A leucine on one of the target's helices lies within a greasy patch, with a methionine and valines beside it and charged residues around the rim. The target is a lysozyme inhibitor LprI-like N-terminal domain-containing protein, and the binder is a 68-residue helical miniprotein. All structures and binding effects here come from calculation, with nothing measured.

Target sequence: MINRMRPVENELNSYTYENTRYCAEFLGYREKLHQKWDEELTKIYRLLMSKYSDSQKKSLKSEEIAWIKKRQKAIDKISSEMNGCLGGVVIENTEIDTIKSRAIELARRYDGL

Starting binder: SVLKKLSKKFEGMDVEDDFDEMEEIVEEFMEENDDDDDLIDILKEVLKVLKDFKDLKEKEKKKKAKKQ

The predicted pose of the binder on its target:
């Protein structure tokens, strides 16, 4: 039994290593994309703030604080309930998609000025 | 709890071989929880991750086939 299972164990360990490697590499790519979209959101936020009145600045700041809190709540749920590299990639995809959607919305507002 | 159940069901699965089953499991959870918009958004992100893993594995498979 043990000798017969050794090739199976070696294959499963090799497979697990390969999946972990691809997941970690994929996670690294997602983290870079997340940072790039964060920079774009920051840029468009600053452009709006440069054009907005004091009242509009206060409103946008309050809105962004609420948006940050809502997004963090979703991320906290994922991190507490999903384990491993899969959970990490889901977190990064969630970050990227929410930041991208927000940056596009703010860009639309800037274009309407 | 739903995400814990999902993570548990995925243990031992491989996206390349089990993608259709994994996708079906996620879609089933989405149907059972269609009134929770925040959970639905997270489950949609899980589907995107599954597709990305499948696509990555398919690209690697094609690379090996081209070298023949």
């Amino acid at each position: 039994m043990i000798n017969r299972m050794r090739p199976v164990e070696n294959e499963l360990n090799s497979y697990t290593y390969e999946n972990t490697r691809y997941c970690a590499e994929f996670l690294g790519y997602r983290e870079k994309l997340h940072q790039k979209w964060d920079e774009e959101l920051t840029k468009i936020y600053r452009l709006l703030m440069s054009k907005y009145s004091d009242s509009q600045k206060k409103s946008l700041k309050s809105e962004e604080i609420a948006w940050i809190k809502k997004r963090q709540k979703a991320i906290d749920k994922i991190s507490s309930e999903m384990n491993g590299c899969l959970g990490g990639v889901v977190i990064e995809n969630t970050e990227i998609d929410t930041i991208k959607s927000r940056a596009i919305e703010l860009a639309r507002r800037y274009d309407g000025l | 709890s739903v995400l814990k159940k999902l993570s548990k069901k995925f243990e031992g699965m491989d996206v390349e071989d089990d993608f259709d089953e994994m996708e079906e499991i996620v879609e089933e959870f989405m149907e059972e929880n269609d009134d929770d918009d925040d959970l639905i958004d997270i489950l949609k992100e899980v589907l995107k991750v599954l597709k990305d893993f499948k696509d990555l594995k398919e690209k690697e498979k094609k690379k090996k086939a081209k070298k023949q």

Mutations are always in the binder, and each variant is compared with the reference, the best design so far.

What does Val15Pro/Glu45Gln do? Loop residue Val15 has no steady contact, while Glu45 lies against the target's Asn93, Thr94 and like-charged Asp97. Predicted affinity falls, and no reliable pose emerges. Proline may distort the loop, but the two effects cannot be separated.

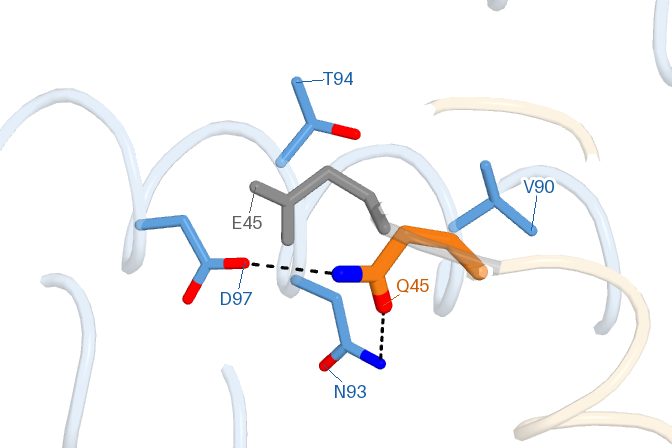
Glu45Gln near the target's Asn93 and Asp97, with the old side chain gray, the new one orange and target residues blue. Here and below, any dashes link polar atoms that lie close in one sampled model; a bond that most other predictions lack is treated as absent in the text.

How about Glu45His/Asp52Asn/Leu56Phe? Besides Glu45, this replaces Asp52, which touches the target's Phe26 and pairs with its Arg30, and Leu56, which rests on its Tyr22. Predicted affinity falls sharply, leaving no dependable pose. Losing the salt bridge while adding bulky rings may be too much.

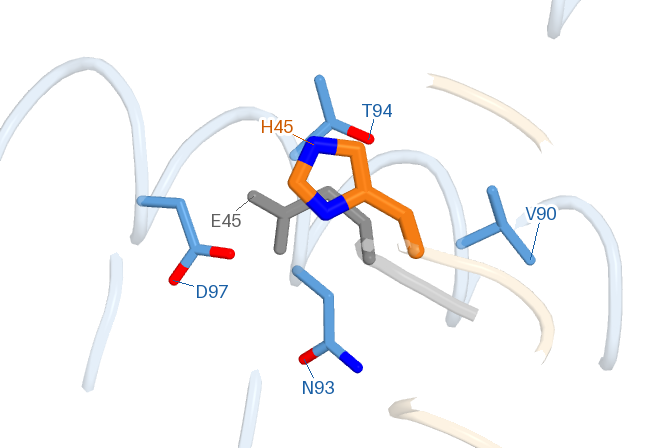
Glu45His beside the target's Asn93, Thr94 and Asp97.

What follows from Lys4Arg/Val49Arg/Lys57Tyr? Lys4 meets the target's Glu81, Val49 sits among its Leu86, Val89, Val90 and Asn93, and Lys57 grazes its Tyr15 and Tyr22. There is a steep fall in predicted affinity, and placement becomes uncertain. The likeliest culprit is a long, charged arginine in the greasy patch.

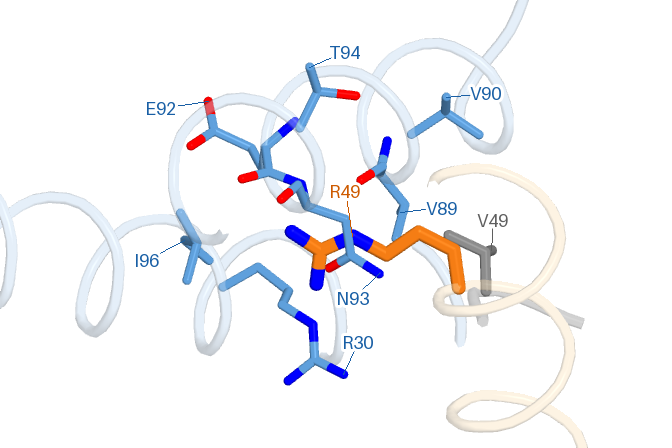
Val49Arg with the target's Val89, Val90 and Asn93.

How does Ser7Met/Glu45Gln/Asp52Gln fare? Ser7 only brushes the target's Glu81 and Asn83; the binder's two acids lie by target Asp97 and Arg30. Predicted affinity rises, and this becomes the reference. The binder shifts, Met7 settles on the target's Met82 and Leu86, both glutamines hydrogen-bond to its Asn93, and Gln45 also bonds to Asp97. Added nonpolar contact and relieved repulsion probably outweigh the lost salt bridge.

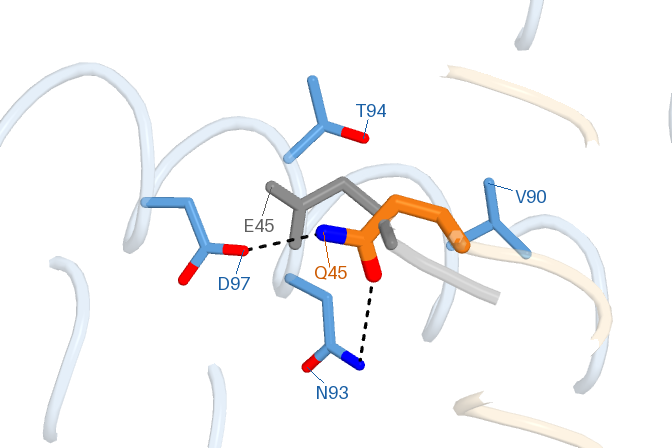
Glu45Gln facing the target's Asn93 and Asp97.

Does Leu56Asn/Glu60Tyr matter? Leu56 now lies on the target's Thr16 and Phe26, and Glu60 skims its Arg21. Predicted affinity holds about level, so the reference stays. Asn56 scarcely reaches Phe26 and Tyr60 finds no steady partner, suggesting that this end contributes little in the present pose.

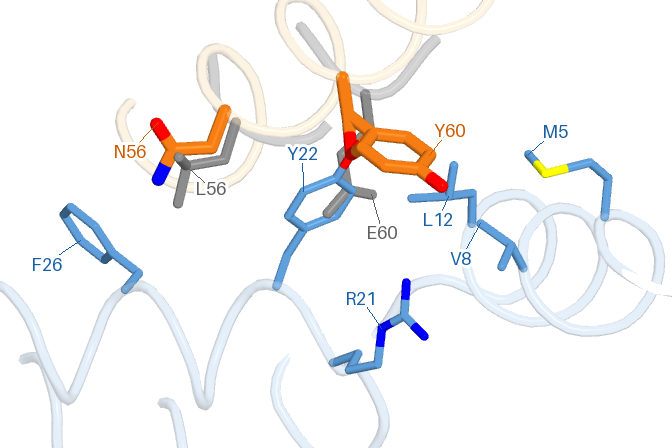
Leu56Asn/Glu60Tyr with the target's Arg21, Tyr22 and Phe26.

What about Ile42Leu/Lys48His? Ile42 leans on the target's Lys77 and Ile78, and Lys48 forms a salt bridge with its Asp97. Here predicted affinity falls. Leu42 keeps only Ile78, and His48 just grazes Asn93. Shorter than lysine and mostly neutral, histidine is probably a poor partner for the aspartate.

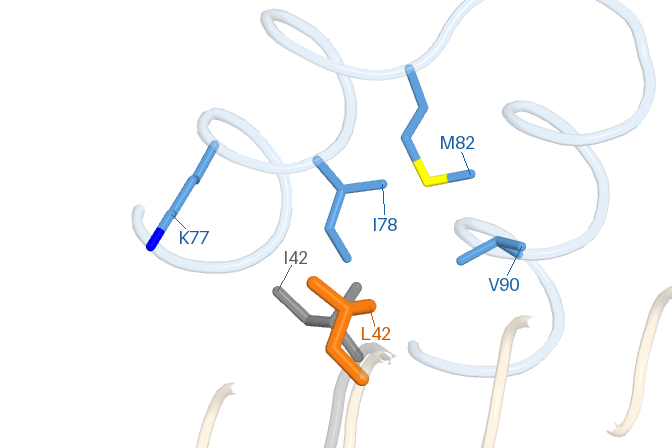
Ile42Leu near the target's Lys77 and Ile78.

Where does Lys4Asn/Gln45Asn/Lys59Ile lead? Lys4 touches the target's Glu81, Gln45 bonds to its Asn93 and Asp97, and Lys59 rests on its Tyr17. Predicted affinity falls a long way, without a settled pose. Asparagine keeps glutamine's amide but is one carbon shorter, perhaps too short for those bonds.

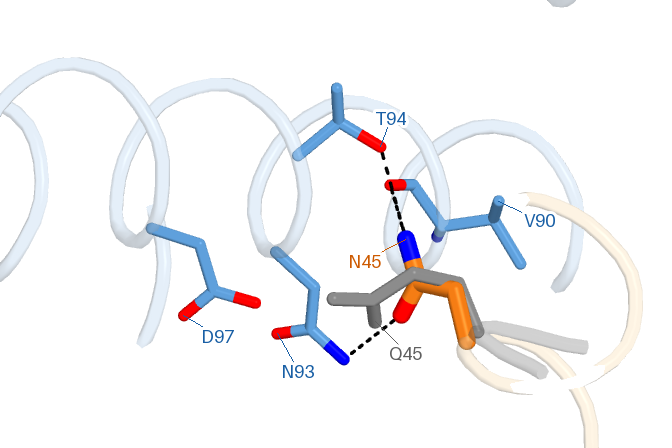
Gln45Asn with the target's Asn93 and Asp97.

What comes of Leu3Met/Met7Lys/Lys59Arg? Leu3 contacts the target's Lys77, Glu81 and Met82, Met7 covers its Met82 and Leu86, and Lys59 meets its Tyr17. The fall in predicted affinity is large, and the docking is unreliable. Lysine at position 7 would put charge on nonpolar surface, a plausible cause.

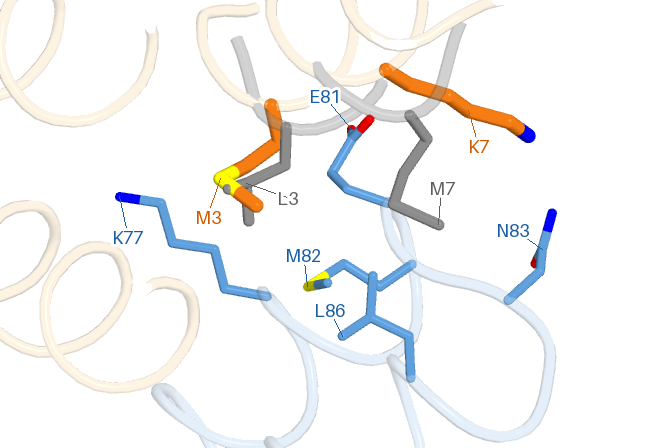
Leu3Met/Met7Lys beside the target's Glu81, Met82 and Leu86.

And Phe10Tyr/Gln52Lys? Phe10 touches the target's Leu86, while Gln52 lies on its Phe26 and bonds to its Asn93. Predicted affinity falls heavily, with no trustworthy pose. The new hydroxyl may suit the leucine poorly, or the lysine may be repelled by the target's Arg30.

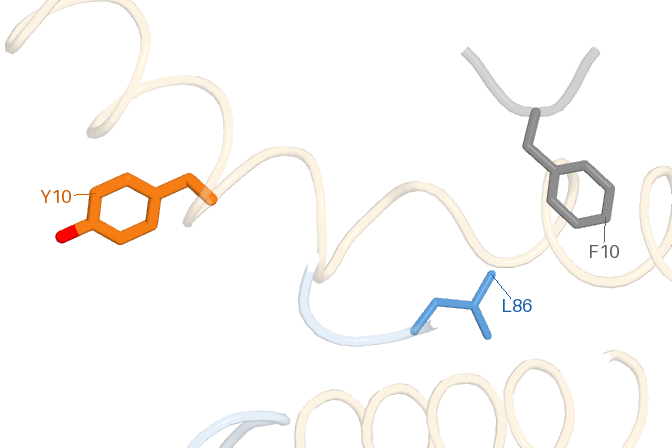
Phe10Tyr next to the target's Leu86.

What is the effect of Ile42Phe/Val49Leu/Lys59Glu? Ile42 sits against the target's Lys77 and Ile78, Val49 against its Leu86, Val89 and Val90, and Lys59 against its Tyr17. Predicted affinity falls far, and no clear pose forms. Positions 42 and 49 stay hydrophobic but grow, so crowding is a reasonable guess.

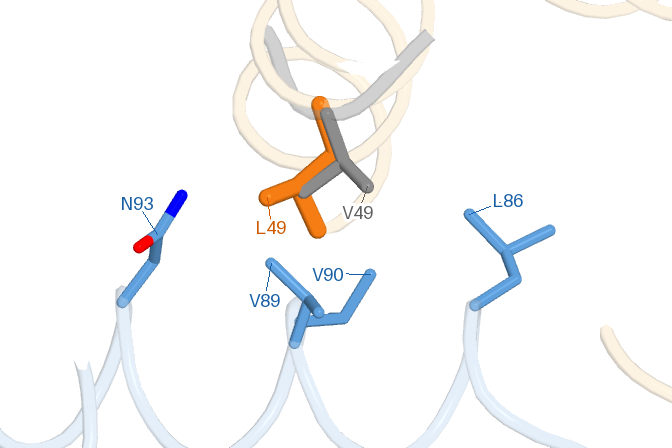
Val49Leu among the target's Leu86, Val89 and Val90.

How does the target take Leu3Phe/Phe53Trp? Leu3 touches its Lys77, Glu81 and Met82, and Phe53 its Cys23, Leu86 and Val89. A marked fall in predicted affinity follows. Phe3 loses Lys77, and Trp53 trades Val89 for Phe26. The binder's Asp36 gains a salt bridge to Lys77, but its Met7 leaves Met82 and Leu86, as though the larger rings prise the first helix away.

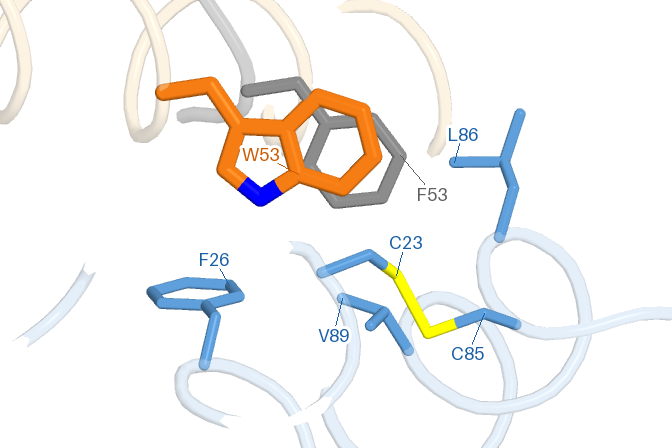
Phe53Trp with the target's Cys23, Phe26 and Leu86.

What happens with Lys4Gln/Lys48Arg? These lysines meet the target's Glu81 and Asp97, respectively. Predicted affinity falls. Gln4 still touches Glu81, and Arg48 keeps the salt bridge but approaches the target's Arg30. That repulsion, or the charge removed beside Glu81, could account for it.

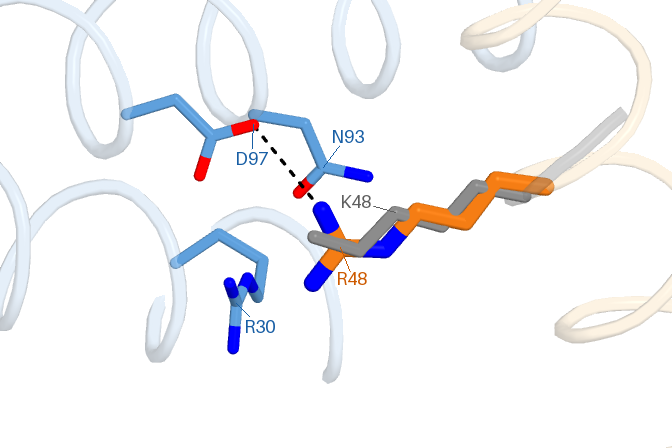
Lys48Arg with the target's Arg30 and Asp97.

Which way does Val46Thr/Lys59Ala go? Val46 rests on the target's Met82, and Lys59 on its Tyr17. Predicted affinity rises, and both mutations carry forward. Thr46 touches Leu86, while Ala59 hardly reaches Tyr17. The binder's Phe53 moves from target Cys23 to Cys85, and its Lys63 meets target Glu18. These contacts offer no clear explanation.

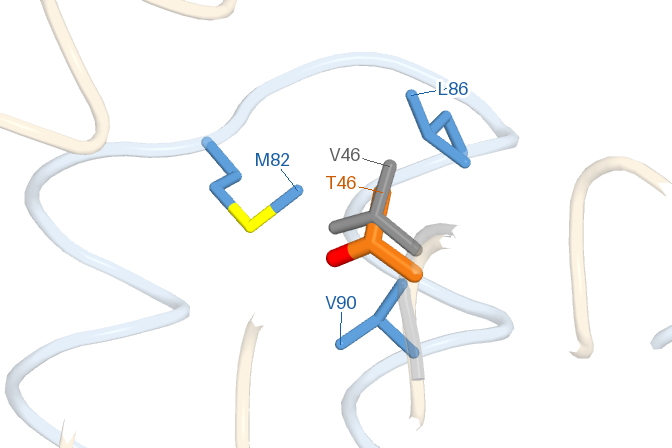
Val46Thr near the target's Met82, Leu86 and Val90.

What of Phe19His/Leu56Ile/Lys67Asn? Only Leu56 has steady contacts, with the target's Thr16, Thr20 and Phe26. With these, predicted affinity rises, making this the reference. Ile56 lies on Tyr17, Thr20 and Phe26, while His19 and Asn67 stay off the interface. The binder's Phe53 loses target Cys85, Leu86 and Val89, but its Val15 reaches Cys23, and its Glu16 touches Tyr22 and bonds to the Cys23 backbone. This newly engaged loop may supply the gain.

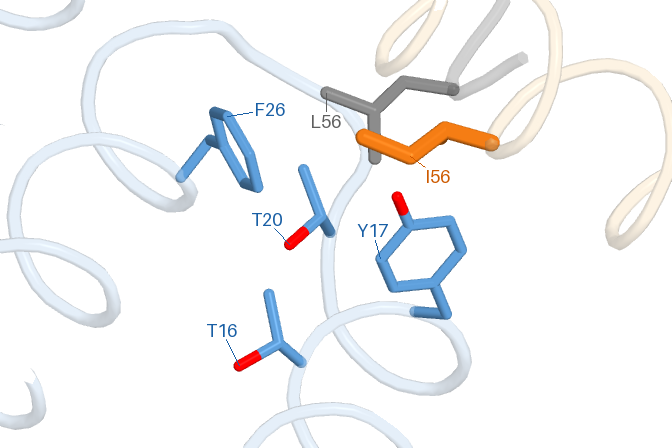
Leu56Ile with the target's Tyr17, Thr20 and Phe26.

How does Gln45Tyr/Thr46Phe/Gln52Trp turn out? Gln45 bonds to the target's Asn93 and Asp97, Thr46 now skims its Met82 and Val90, and Gln52 meets its Phe26 and Asn93. Predicted affinity falls drastically, and the pose is unresolved. The rings probably crowd the interface while removing the amide hydrogen bonds.

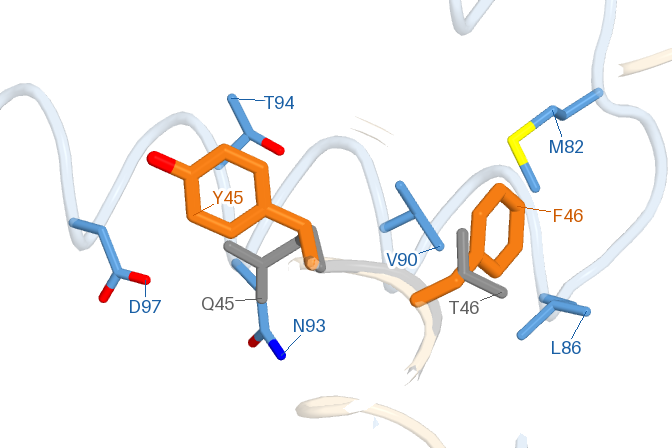
Gln45Tyr/Thr46Phe with the target's Met82, Val90, Asn93 and Asp97.

What does Glu16Lys/Val49Ala bring? Glu16 engages the target's Tyr22 and Cys23, and Val49 its Leu86, Val89 and Val90. The result is a fall in predicted affinity. The binder shifts: Lys16 keeps Tyr22 but bonds to the target's Tyr17 backbone, Ala49 retains only Val89, and Met7 loses Leu86. Alanine seems too small to fill the patch, though the loop change may contribute.

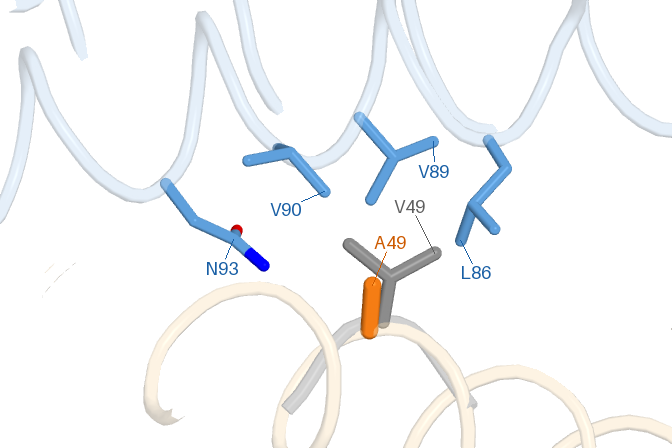
Val49Ala by the target's Leu86, Val89 and Val90.

What would you expect from Val15Pro/Ile56Leu? Val15 now touches the target's Cys23 and Leu86, and Ile56 its Tyr17, Thr20 and Phe26. Predicted affinity falls. Pro15 has no steady contact, Leu56 touches Tyr22 and Phe26, and Met7 again loses Leu86. Both variants carrying Pro15 fare worse, hinting that proline suits this loop poorly.

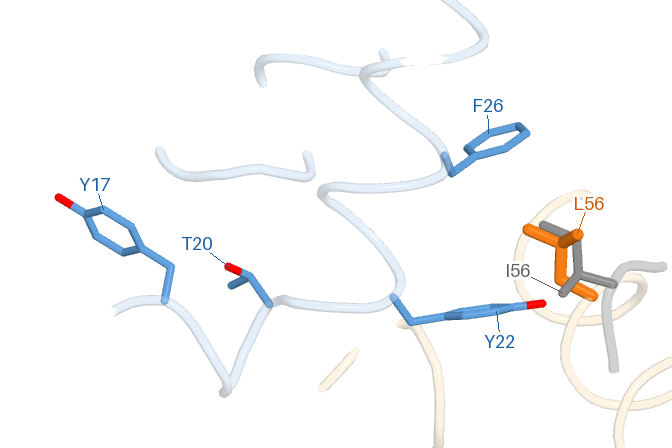
Ile56Leu with the target's Tyr17, Thr20, Tyr22 and Phe26.

The best design therefore combines Ser7Met/Glu45Gln/Asp52Gln, Val46Thr/Lys59Ala and Phe19His/Leu56Ile/Lys67Asn. Its predicted affinity is far above the starting binder's, and its interface is modelled with confidence.

Final binder: SVLKKLMKKFEGMDVEDDHDEMEEIVEEFMEENDDDDDLIDILKQTLKVLKQFKDIKEAEKKKKAKNQ

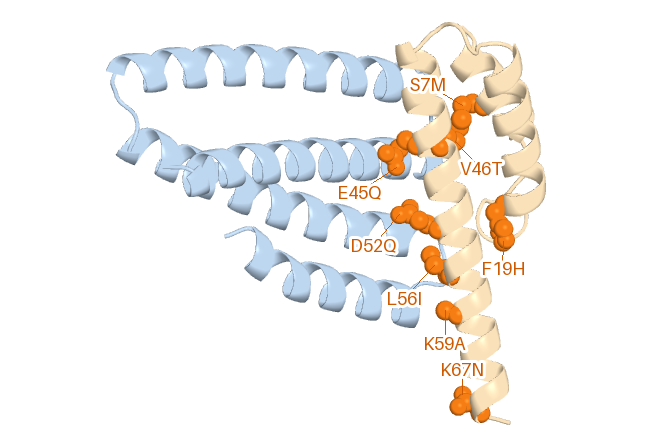
The final complex, with the target pale blue, the binder pale orange and side chains that differ from the start as orange spheres.

What, then, does this target want? Since mutations always came in groups, each preference is an inference. The predictions favor nonpolar cover for the target's Met82, Leu86, Val89 and Val90, supplied by the binder's Leu3, Met7, Phe10, Val15 and Val49, with Ile42 on target Ile78. On the polar side, they favor glutamines at binder positions 45 and 52 for the target's Asn93, and lysines at 4 and 48 for its Glu81 and Asp97. The binder's Glu16, Phe53 and Ile56 meet the region around the target's Tyr17, Tyr22, Cys23 and Phe26.

The predictions disfavor charge at binder positions 7 and 49, anything larger or smaller than valine at 49, proline at 15, and bulkier rings at 3, 42, 45, 46, 52 and 53. Above all, they favor a snug fit over the greasy patch, bordered by polar side chains long enough to reach their partners.